# Reading a nanobody's interface with a DUF2442 protein

The target, a DUF2442 domain-containing protein from Cyclobacterium (possibly just one domain of it): MSTLTDKKINRAKKVWFTEERLYVLLEDGREIGTPIEWFPKLRHASKEHLNNWRLIGGGIGIHWEGLDEDLSVNGLLK

The starting nanobody (VHH): QVQLQESGGGLVQAGGSLRLSCAASGSSSIIDEMGWYRQAPGKQREFVAISVGGRTDYAGSVKGRFTISRDNAKNTVYLQMNSLEPEDTAVYYCNVQWLVYFYWGQGTQVTVSA

A model of the two together, with the target as the first chain:
């Protein structure tokens, strides 16, 4: 029916990278992989900066310190 | 691009109330995810409340005292803050989700006097 998850507050548990992708593990067990090319600040960042992430609101969002990049977990699922 | 305008902050005595507002502009679509966060000096920005579609969630420290609401026609989110305590003193930020990003307001200061 709906392709949106707008009736659910999705939360990330952790984040990691390959050379080409950002991966997010959700609390419900799903993994999402997104091309890093969609996020120029992440694509051009050092490994140290990429690893310096923290969860916002218990996983509603993801913040990278020093990169000024804030991603929405629900936004990634849309 | 989305721009956020916060209002309603100020100085209030413990036990008092304030109502914060945040209007989102720059989008012709209804913004589905809107929320409130706060940051006290020397602390990380912490979650306060969120509204996603018809669901709401609150930080444990504010449940029963704060109420998030929204006016979808105006793309505006509100935070009604009752029974304020000095520990609620912080800069309050609204945020919205648009595409894959969070967008943040400039913040509004709330000070609860001892």
């Amino acid at each position: 029916m709906s392709t949106l998850t707008d009736k659910k507050i999705n939360r990330a548990k952790k984040v990691w990278f390959t050379e080409e992708r950002l991966y997010v593990l959700l609390e419900d067990g799903r993994e999402i992989g997104t091309p890093i090319e969609w996020f120029p600040k992440l694509r051009h960042a050092s490994k140290e900066h990429l690893n310096n992430w923290r969860l916002i609101g218990g996983g509603i969002g993801i913040h990278w310190e020093g990169l000024d990049e804030d991603l929405s977990v629900n936004g990634l699922l849309k | 691009q989305v721009q956020l305008q916060e209002s309603g902050g100020g100085l209030v005595q413990a036990g008092g109330s304030l109502r914060l507002s945040c209007a989102a502009s720059g989008s012709s679509s209804i913004i589905d995810e809107m929320g409130w966060y706060r940051q006290a000096p020397g602390k990380q920005r912490e979650f306060v409340a969120i509204s996603v579609g018809g669901r709401t969630d609150y930080a444990g420290s504010v449940k029963g005292r704060f109420t998030i609401s929204r006016d979808n026609a105006k793309n505006t989110v509100y935070l009604q803050m009752n029974s304020l305590e000095p520990e609620d003193t912080a800069v309050y930020y609204c945020n919205v989700q648009w595409l894959v990003y969070f967008y943040w307001g400039q913040g509004t200061q709330v000070t609860v006097s001892a």

The site centers on a target strand that includes D70, L71 and S72, against which the nanobody's CDR3 makes backbone hydrogen bonds. The nanobody framework covers target I56, G57 and I60, and CDR2 reaches the loop carrying K7, I9 and R11. Residues are numbered sequentially along each chain, not by an antibody scheme.

All structures and outcomes here come from a model's predictions, and none from experiment. Each design adds its mutations to the incumbent, the best design so far, and is compared with it.

## CDR3 position 101 and the CDR2 loop

Q: Nanobody Y101, in CDR3, packs against target F39 and L71. What does Y101F do?

A: Computed binding is essentially unchanged, and the starting design remains the incumbent. F101 keeps both contacts and also touches target E69. The tyrosine hydroxyl appears to contribute little.

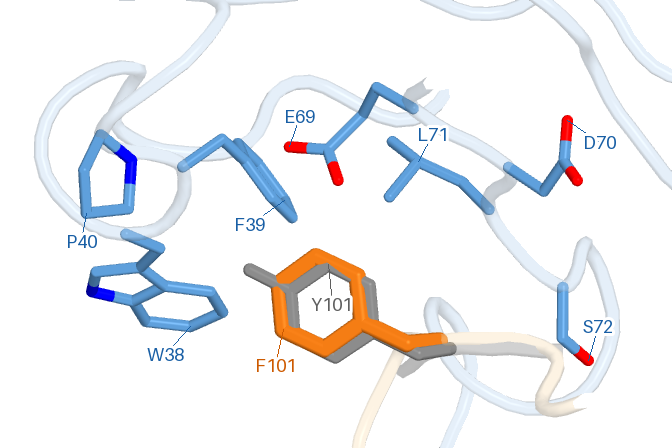
Y101F near target F39, E69 and L71, with the old side chain in gray, the new one in orange and target residues in blue. These views use one predicted model apiece and draw its polar contacts as dashes; some don't hold up in repeat predictions, and the text doesn't count them.

Q: In CDR2, I50 rests on target I60. How does I50Q fare?

A: It is predicted to bind far worse and is dropped. The model finds no reliable placement for the complex, so there are no new contacts to read. A polar amide is plausibly a poor partner for the target's isoleucine.

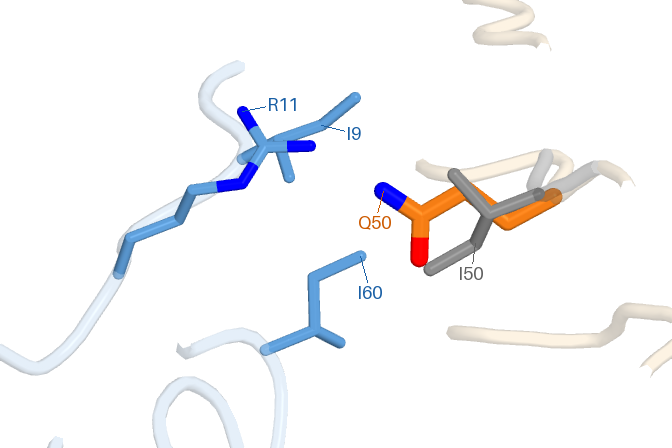
I50Q overlaid on the incumbent's pose, near target I9, R11 and I60.

Q: G53, also in CDR2, has no consistent contact with the target. What follows from G53P?

A: The design scores far below the incumbent, and its position on the target is uncertain. No lost contact explains this. Glycine can adopt backbone angles closed to other residues, so proline may distort the loop that presents V52 and R55.

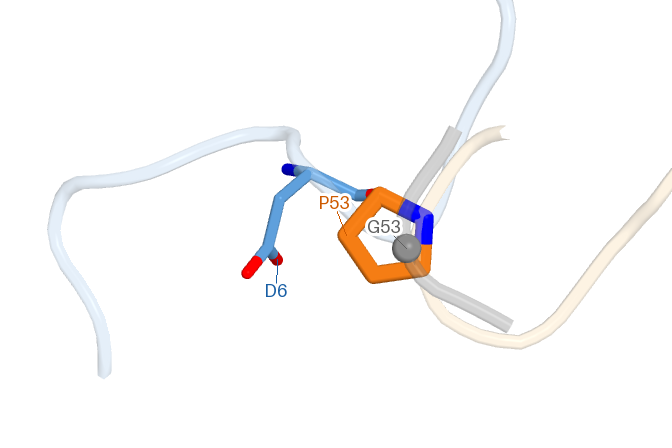
G53P overlaid on the incumbent's pose, near target D6.

Q: What about G53K, which puts a long, flexible side chain at the same non-contacting position?

A: This mutation is predicted to impair binding, though less severely than proline, and G53 stays. Again the model cannot dock the nanobody with confidence. Both results fit a loop that needs glycine's flexibility or small size.

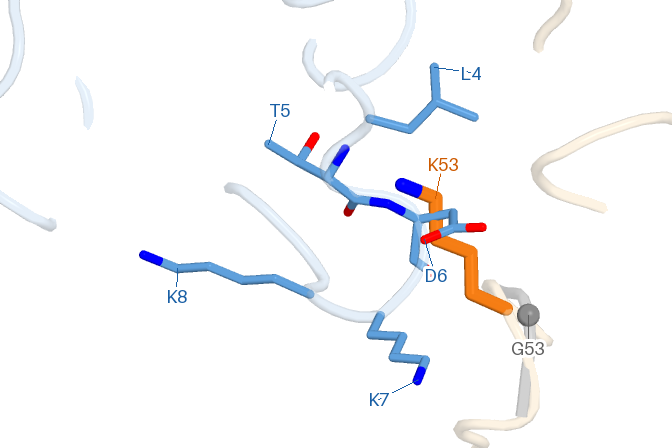
G53K overlaid on the incumbent's pose, near target D6, K7 and K8.

## CDR3 and CDR1 around the target strand

Q: F102, in CDR3, packs against target I60, G61, L71 and S72, and its backbone hydrogen-bonds to that of D70. What is the effect of F102L?

A: Computed binding goes up sharply, and this design becomes the incumbent. L102 keeps the backbone bond and the contacts with L71 and S72, but gives up I60 and G61. In the framework, Y37 gains target G57 while Q44 leaves target R54. The smaller side chain may let the two surfaces settle together more comfortably, even though it touches fewer residues.

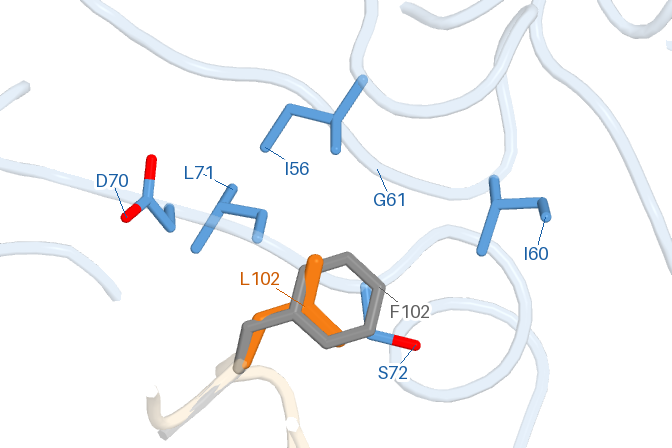
F102L beside target I60, G61, D70, L71 and S72.

Q: Q97, in CDR3, lies against target S72 and G75 and hydrogen-bonds to K78. How does Q97D compare?

A: By the model, it is much less likely to bind, so Q97 stays. Yet D97 forms a salt bridge with K78 and hydrogen bonds to S72 and the G75 backbone, and nanobody Y101 picks up target F39. These contacts do not explain the drop. One possibility is that stripping water from a carboxylate costs more than the new bonds repay.

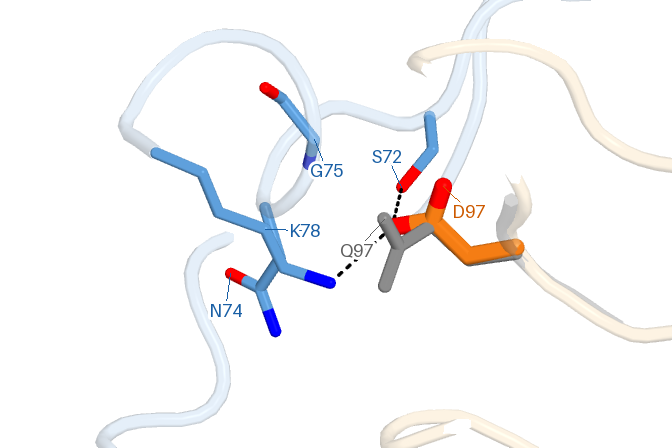
Q97D beside target S72, N74, G75 and K78.

Q: E33, in CDR1, hydrogen-bonds to target N74. What happens with E33D, which is one methylene shorter?

A: The design is predicted to bind much worse and is set aside. D33 still bonds to N74, so the contacts offer no clear cause. The shorter side chain may reach its partner only with strain.

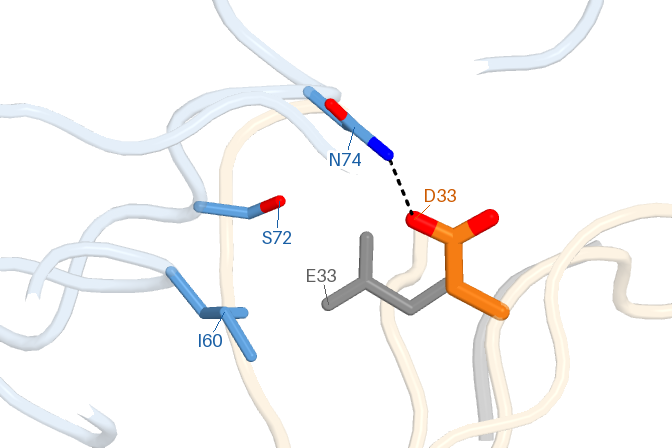
E33D near target I60, S72 and N74.

Q: L102 touches target L71 and S72 and shares a backbone bond with D70. What does its isomer do, in L102I?

A: It scores below the incumbent, which keeps leucine. I102 makes the same contacts, leaving shape as the likely difference. Isoleucine branches right next to the backbone and may fit less easily against the target strand.

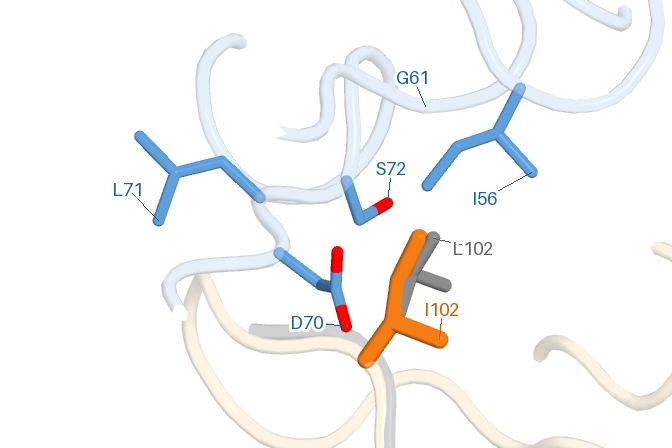
L102I beside target D70, L71 and S72.

Q: In the incumbent, Y101 packs against target L71. What comes of Y101R?

A: The design scores about level with the incumbent and is not adopted. R101 trades L71 for packing and a salt bridge with target E69, but also approaches the like charge of K41. Nanobody E33 switches its hydrogen bond from N74 to S72, and L102 adds packing against D70. Gains and losses may cancel, and with phenylalanine also neutral, position 101 looks tolerant.

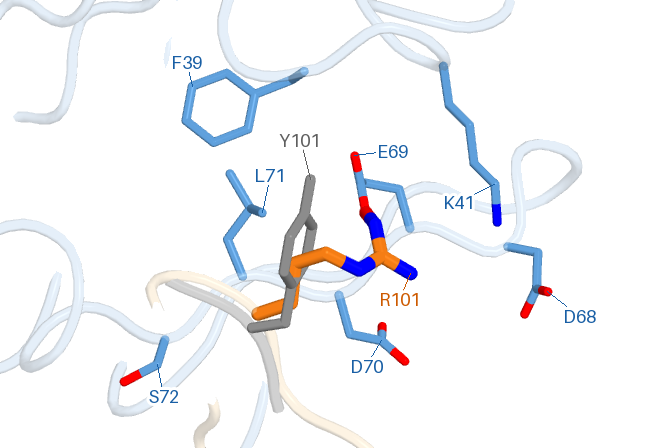
Y101R near target F39, K41, E69 and L71.

## CDR3 positions 98 and 102

Q: W98 sits in CDR3 but makes no lasting contact with the target. How does W98H turn out?

A: It is predicted to improve binding and joins F102L in the new incumbent. H98 has no lasting contact either. Elsewhere, nanobody E33 moves its hydrogen bond from target N74 to S72, and R55 loses its bond to the K7 backbone. The E33 shift also occurs with the neutral Y101R, so it is unlikely to be the explanation. An indirect effect on the shape of CDR3 is possible.

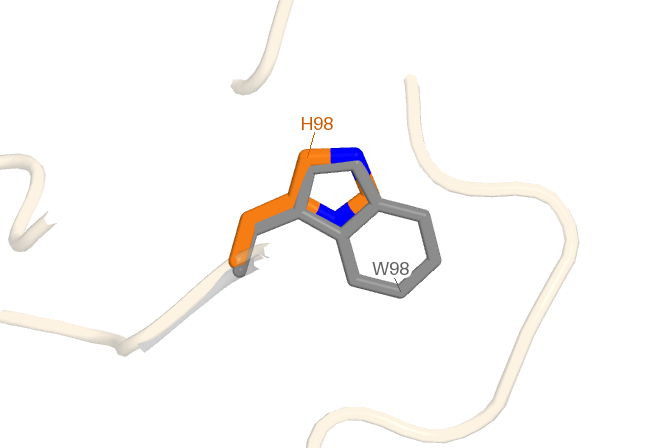
W98H, with no target residue close enough to be drawn.

Q: L102 still meets target L71 and S72 and bonds to the D70 backbone. What is the result of L102W?

A: Computed binding goes down, and the incumbent stands. W102 keeps the backbone bond and spreads over target I56, I60, G61, D70 and S72, while nanobody V52 gains N74. However, three other contacts disappear: nanobody Y37 with G57, W104 with I56, and the hydrogen bond from Q97 to K78. As with the original phenylalanine, a large ring seems to hold its neighbors away from the target.

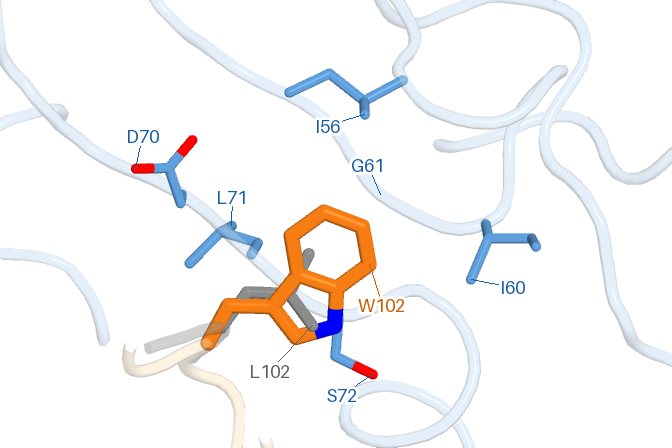
L102W beside target I56, I60, G61, D70 and S72.

Q: How does L102E behave in the same spot beside target D70, L71 and S72?

A: It is far less likely to bind, by the model, and is discarded. No dependable binding arrangement emerges. Glutamate would bring a negative charge into largely nonpolar surroundings and close to target D70, and both are probably unfavorable.

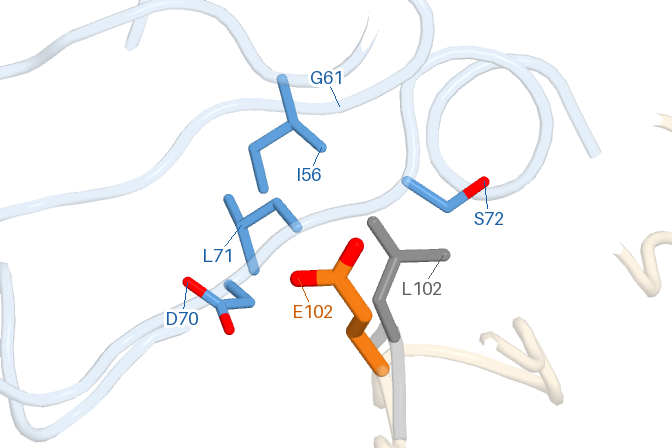
L102E overlaid on the incumbent's pose, near target I56, D70, L71 and S72.

Q: With H98 now present and L102 making those same contacts, what does L102I do?

A: It scores far below the incumbent, so leucine stays. I102 retains the backbone bond, L71 and S72, and adds packing against D70. Again no missing contact accounts for the result. Two backgrounds now suggest that this position is sensitive to where the side chain branches.

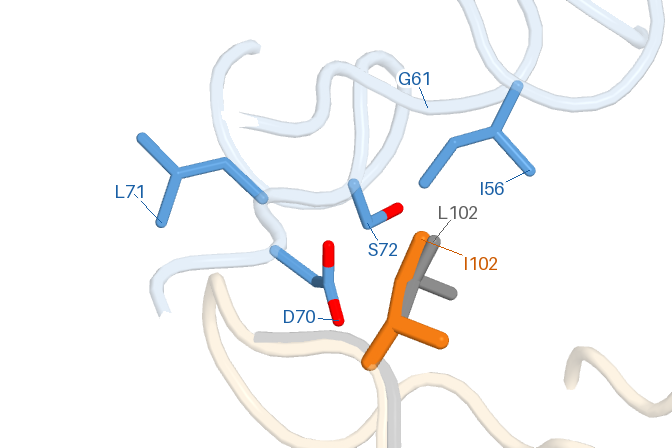
L102I in the H98 background, beside target D70, L71 and S72.

## CDR2 and the tip of CDR3

Q: I50 in CDR2 packs against target I60. What does the larger, still hydrophobic side chain of I50F do?

A: It is predicted to impair binding severely and is not kept. The model settles on no convincing complex. Taken with I50Q, this suggests that the position needs both nonpolar character and a compact shape, with too little room for a ring.

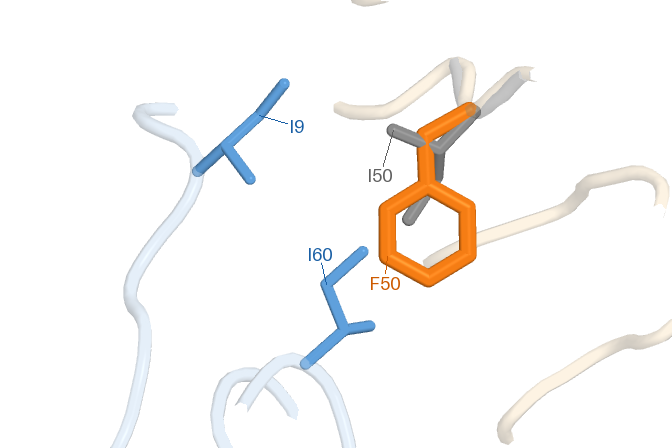
I50F overlaid on the incumbent's pose, near target I9 and I60.

Q: D57, in CDR2, forms a salt bridge with target R11. How does D57W fare?

A: Computed binding falls steeply, and D57 stays. The nanobody's placement becomes unreliable. Tryptophan cannot supply the negative charge that pairs with R11, and its bulk may add crowding. This one mutation cannot separate the two effects.

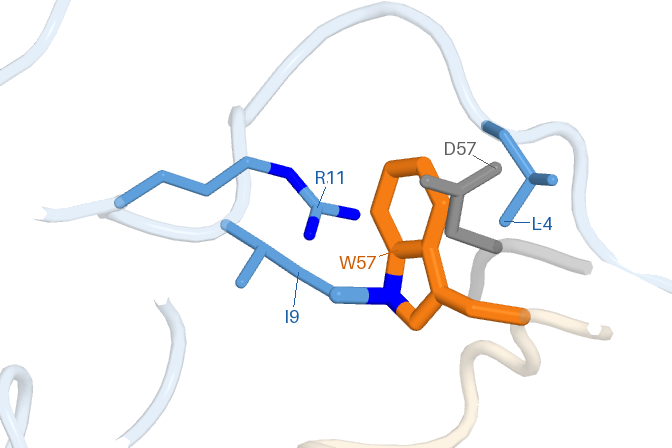
D57W overlaid on the incumbent's pose, near target L4, I9 and R11.

Q: R55, in CDR2, now packs against target I9. V100, in CDR3, touches target F39 and L76 and shares a backbone hydrogen bond with S72. What is the effect of R55V+V100F?

A: The pair is predicted to bind better and becomes the incumbent. V55 touches both K7 and I9, while F100 keeps valine's contacts and adds target W38. Nanobody I50 gains I9, E33 returns from S72 to N74, and L102 loses L71. The new ring may fill out the hydrophobic patch, and removing arginine may ease repulsion near target K7. Neither mutation is tested alone, so the credit cannot be assigned.

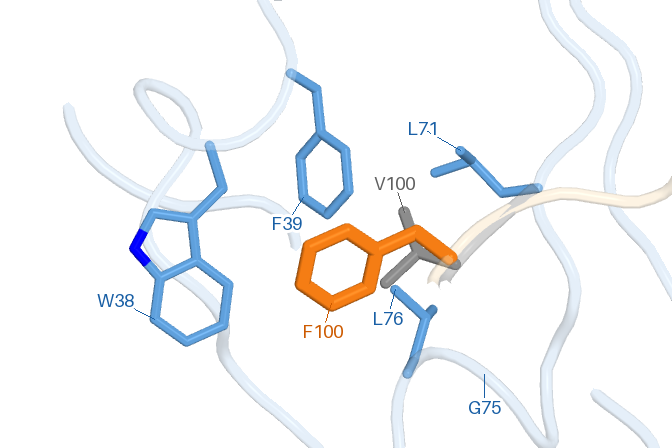
V100F, one of the two mutations, beside target W38, F39 and L76.

## What the target wants from a binder

The best design overall carries R55V+W98H+V100F+F102L. It scores far above the starting nanobody, and its interface is predicted with confidence.

Its sequence: QVQLQESGGGLVQAGGSLRLSCAASGSSSIIDEMGWYRQAPGKQREFVAISVGGVTDYAGSVKGRFTISRDNAKNTVYLQMNSLEPEDTAVYYCNVQHLFYLYWGQGTQVTVSA

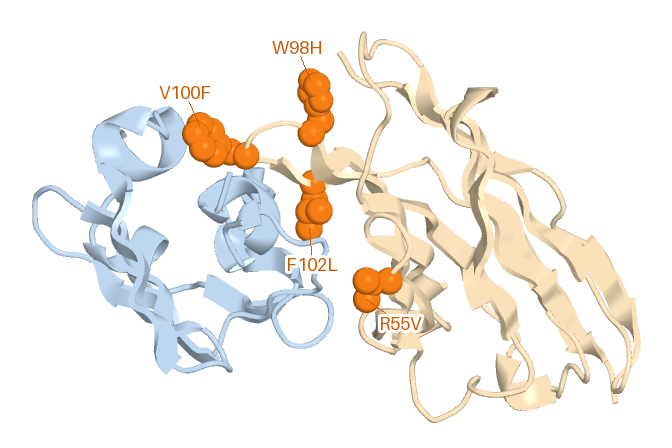
The whole final complex, with the target in pale blue, the nanobody in pale orange and side chains that differ from the start as orange spheres.

The predictions favor a CDR3 that lies along the target strand, with backbone hydrogen bonds from nanobody position 100 to S72 and from 102 to D70. Leucine is the best residue tried at 102, ahead of aromatic rings, isoleucine and glutamate. Phenylalanine at 100, against target W38, F39 and L76, is favored together with valine at 55, against K7 and I9. Histidine is preferred to tryptophan at 98, while 101 accepts tyrosine, phenylalanine or arginine.

Around this core, the model favors a compact hydrophobic I50 on target I9 and I60, and glycine at 53. Its preferred polar contacts are nanobody D57 with R11, E33 with N74, and Q97 with K78. Framework Y37, F47 and W104 cover the target's I56, G57 and I60 surface, though they are never mutated here.

The predictions argue against extra bulk at 50 or 102, polar side chains at those positions, replacing G53 or D57, and aspartate at 33 or 97. Added contacts alone are a poor guide, since both D97 and W102 make new ones and are still predicted to bind worse.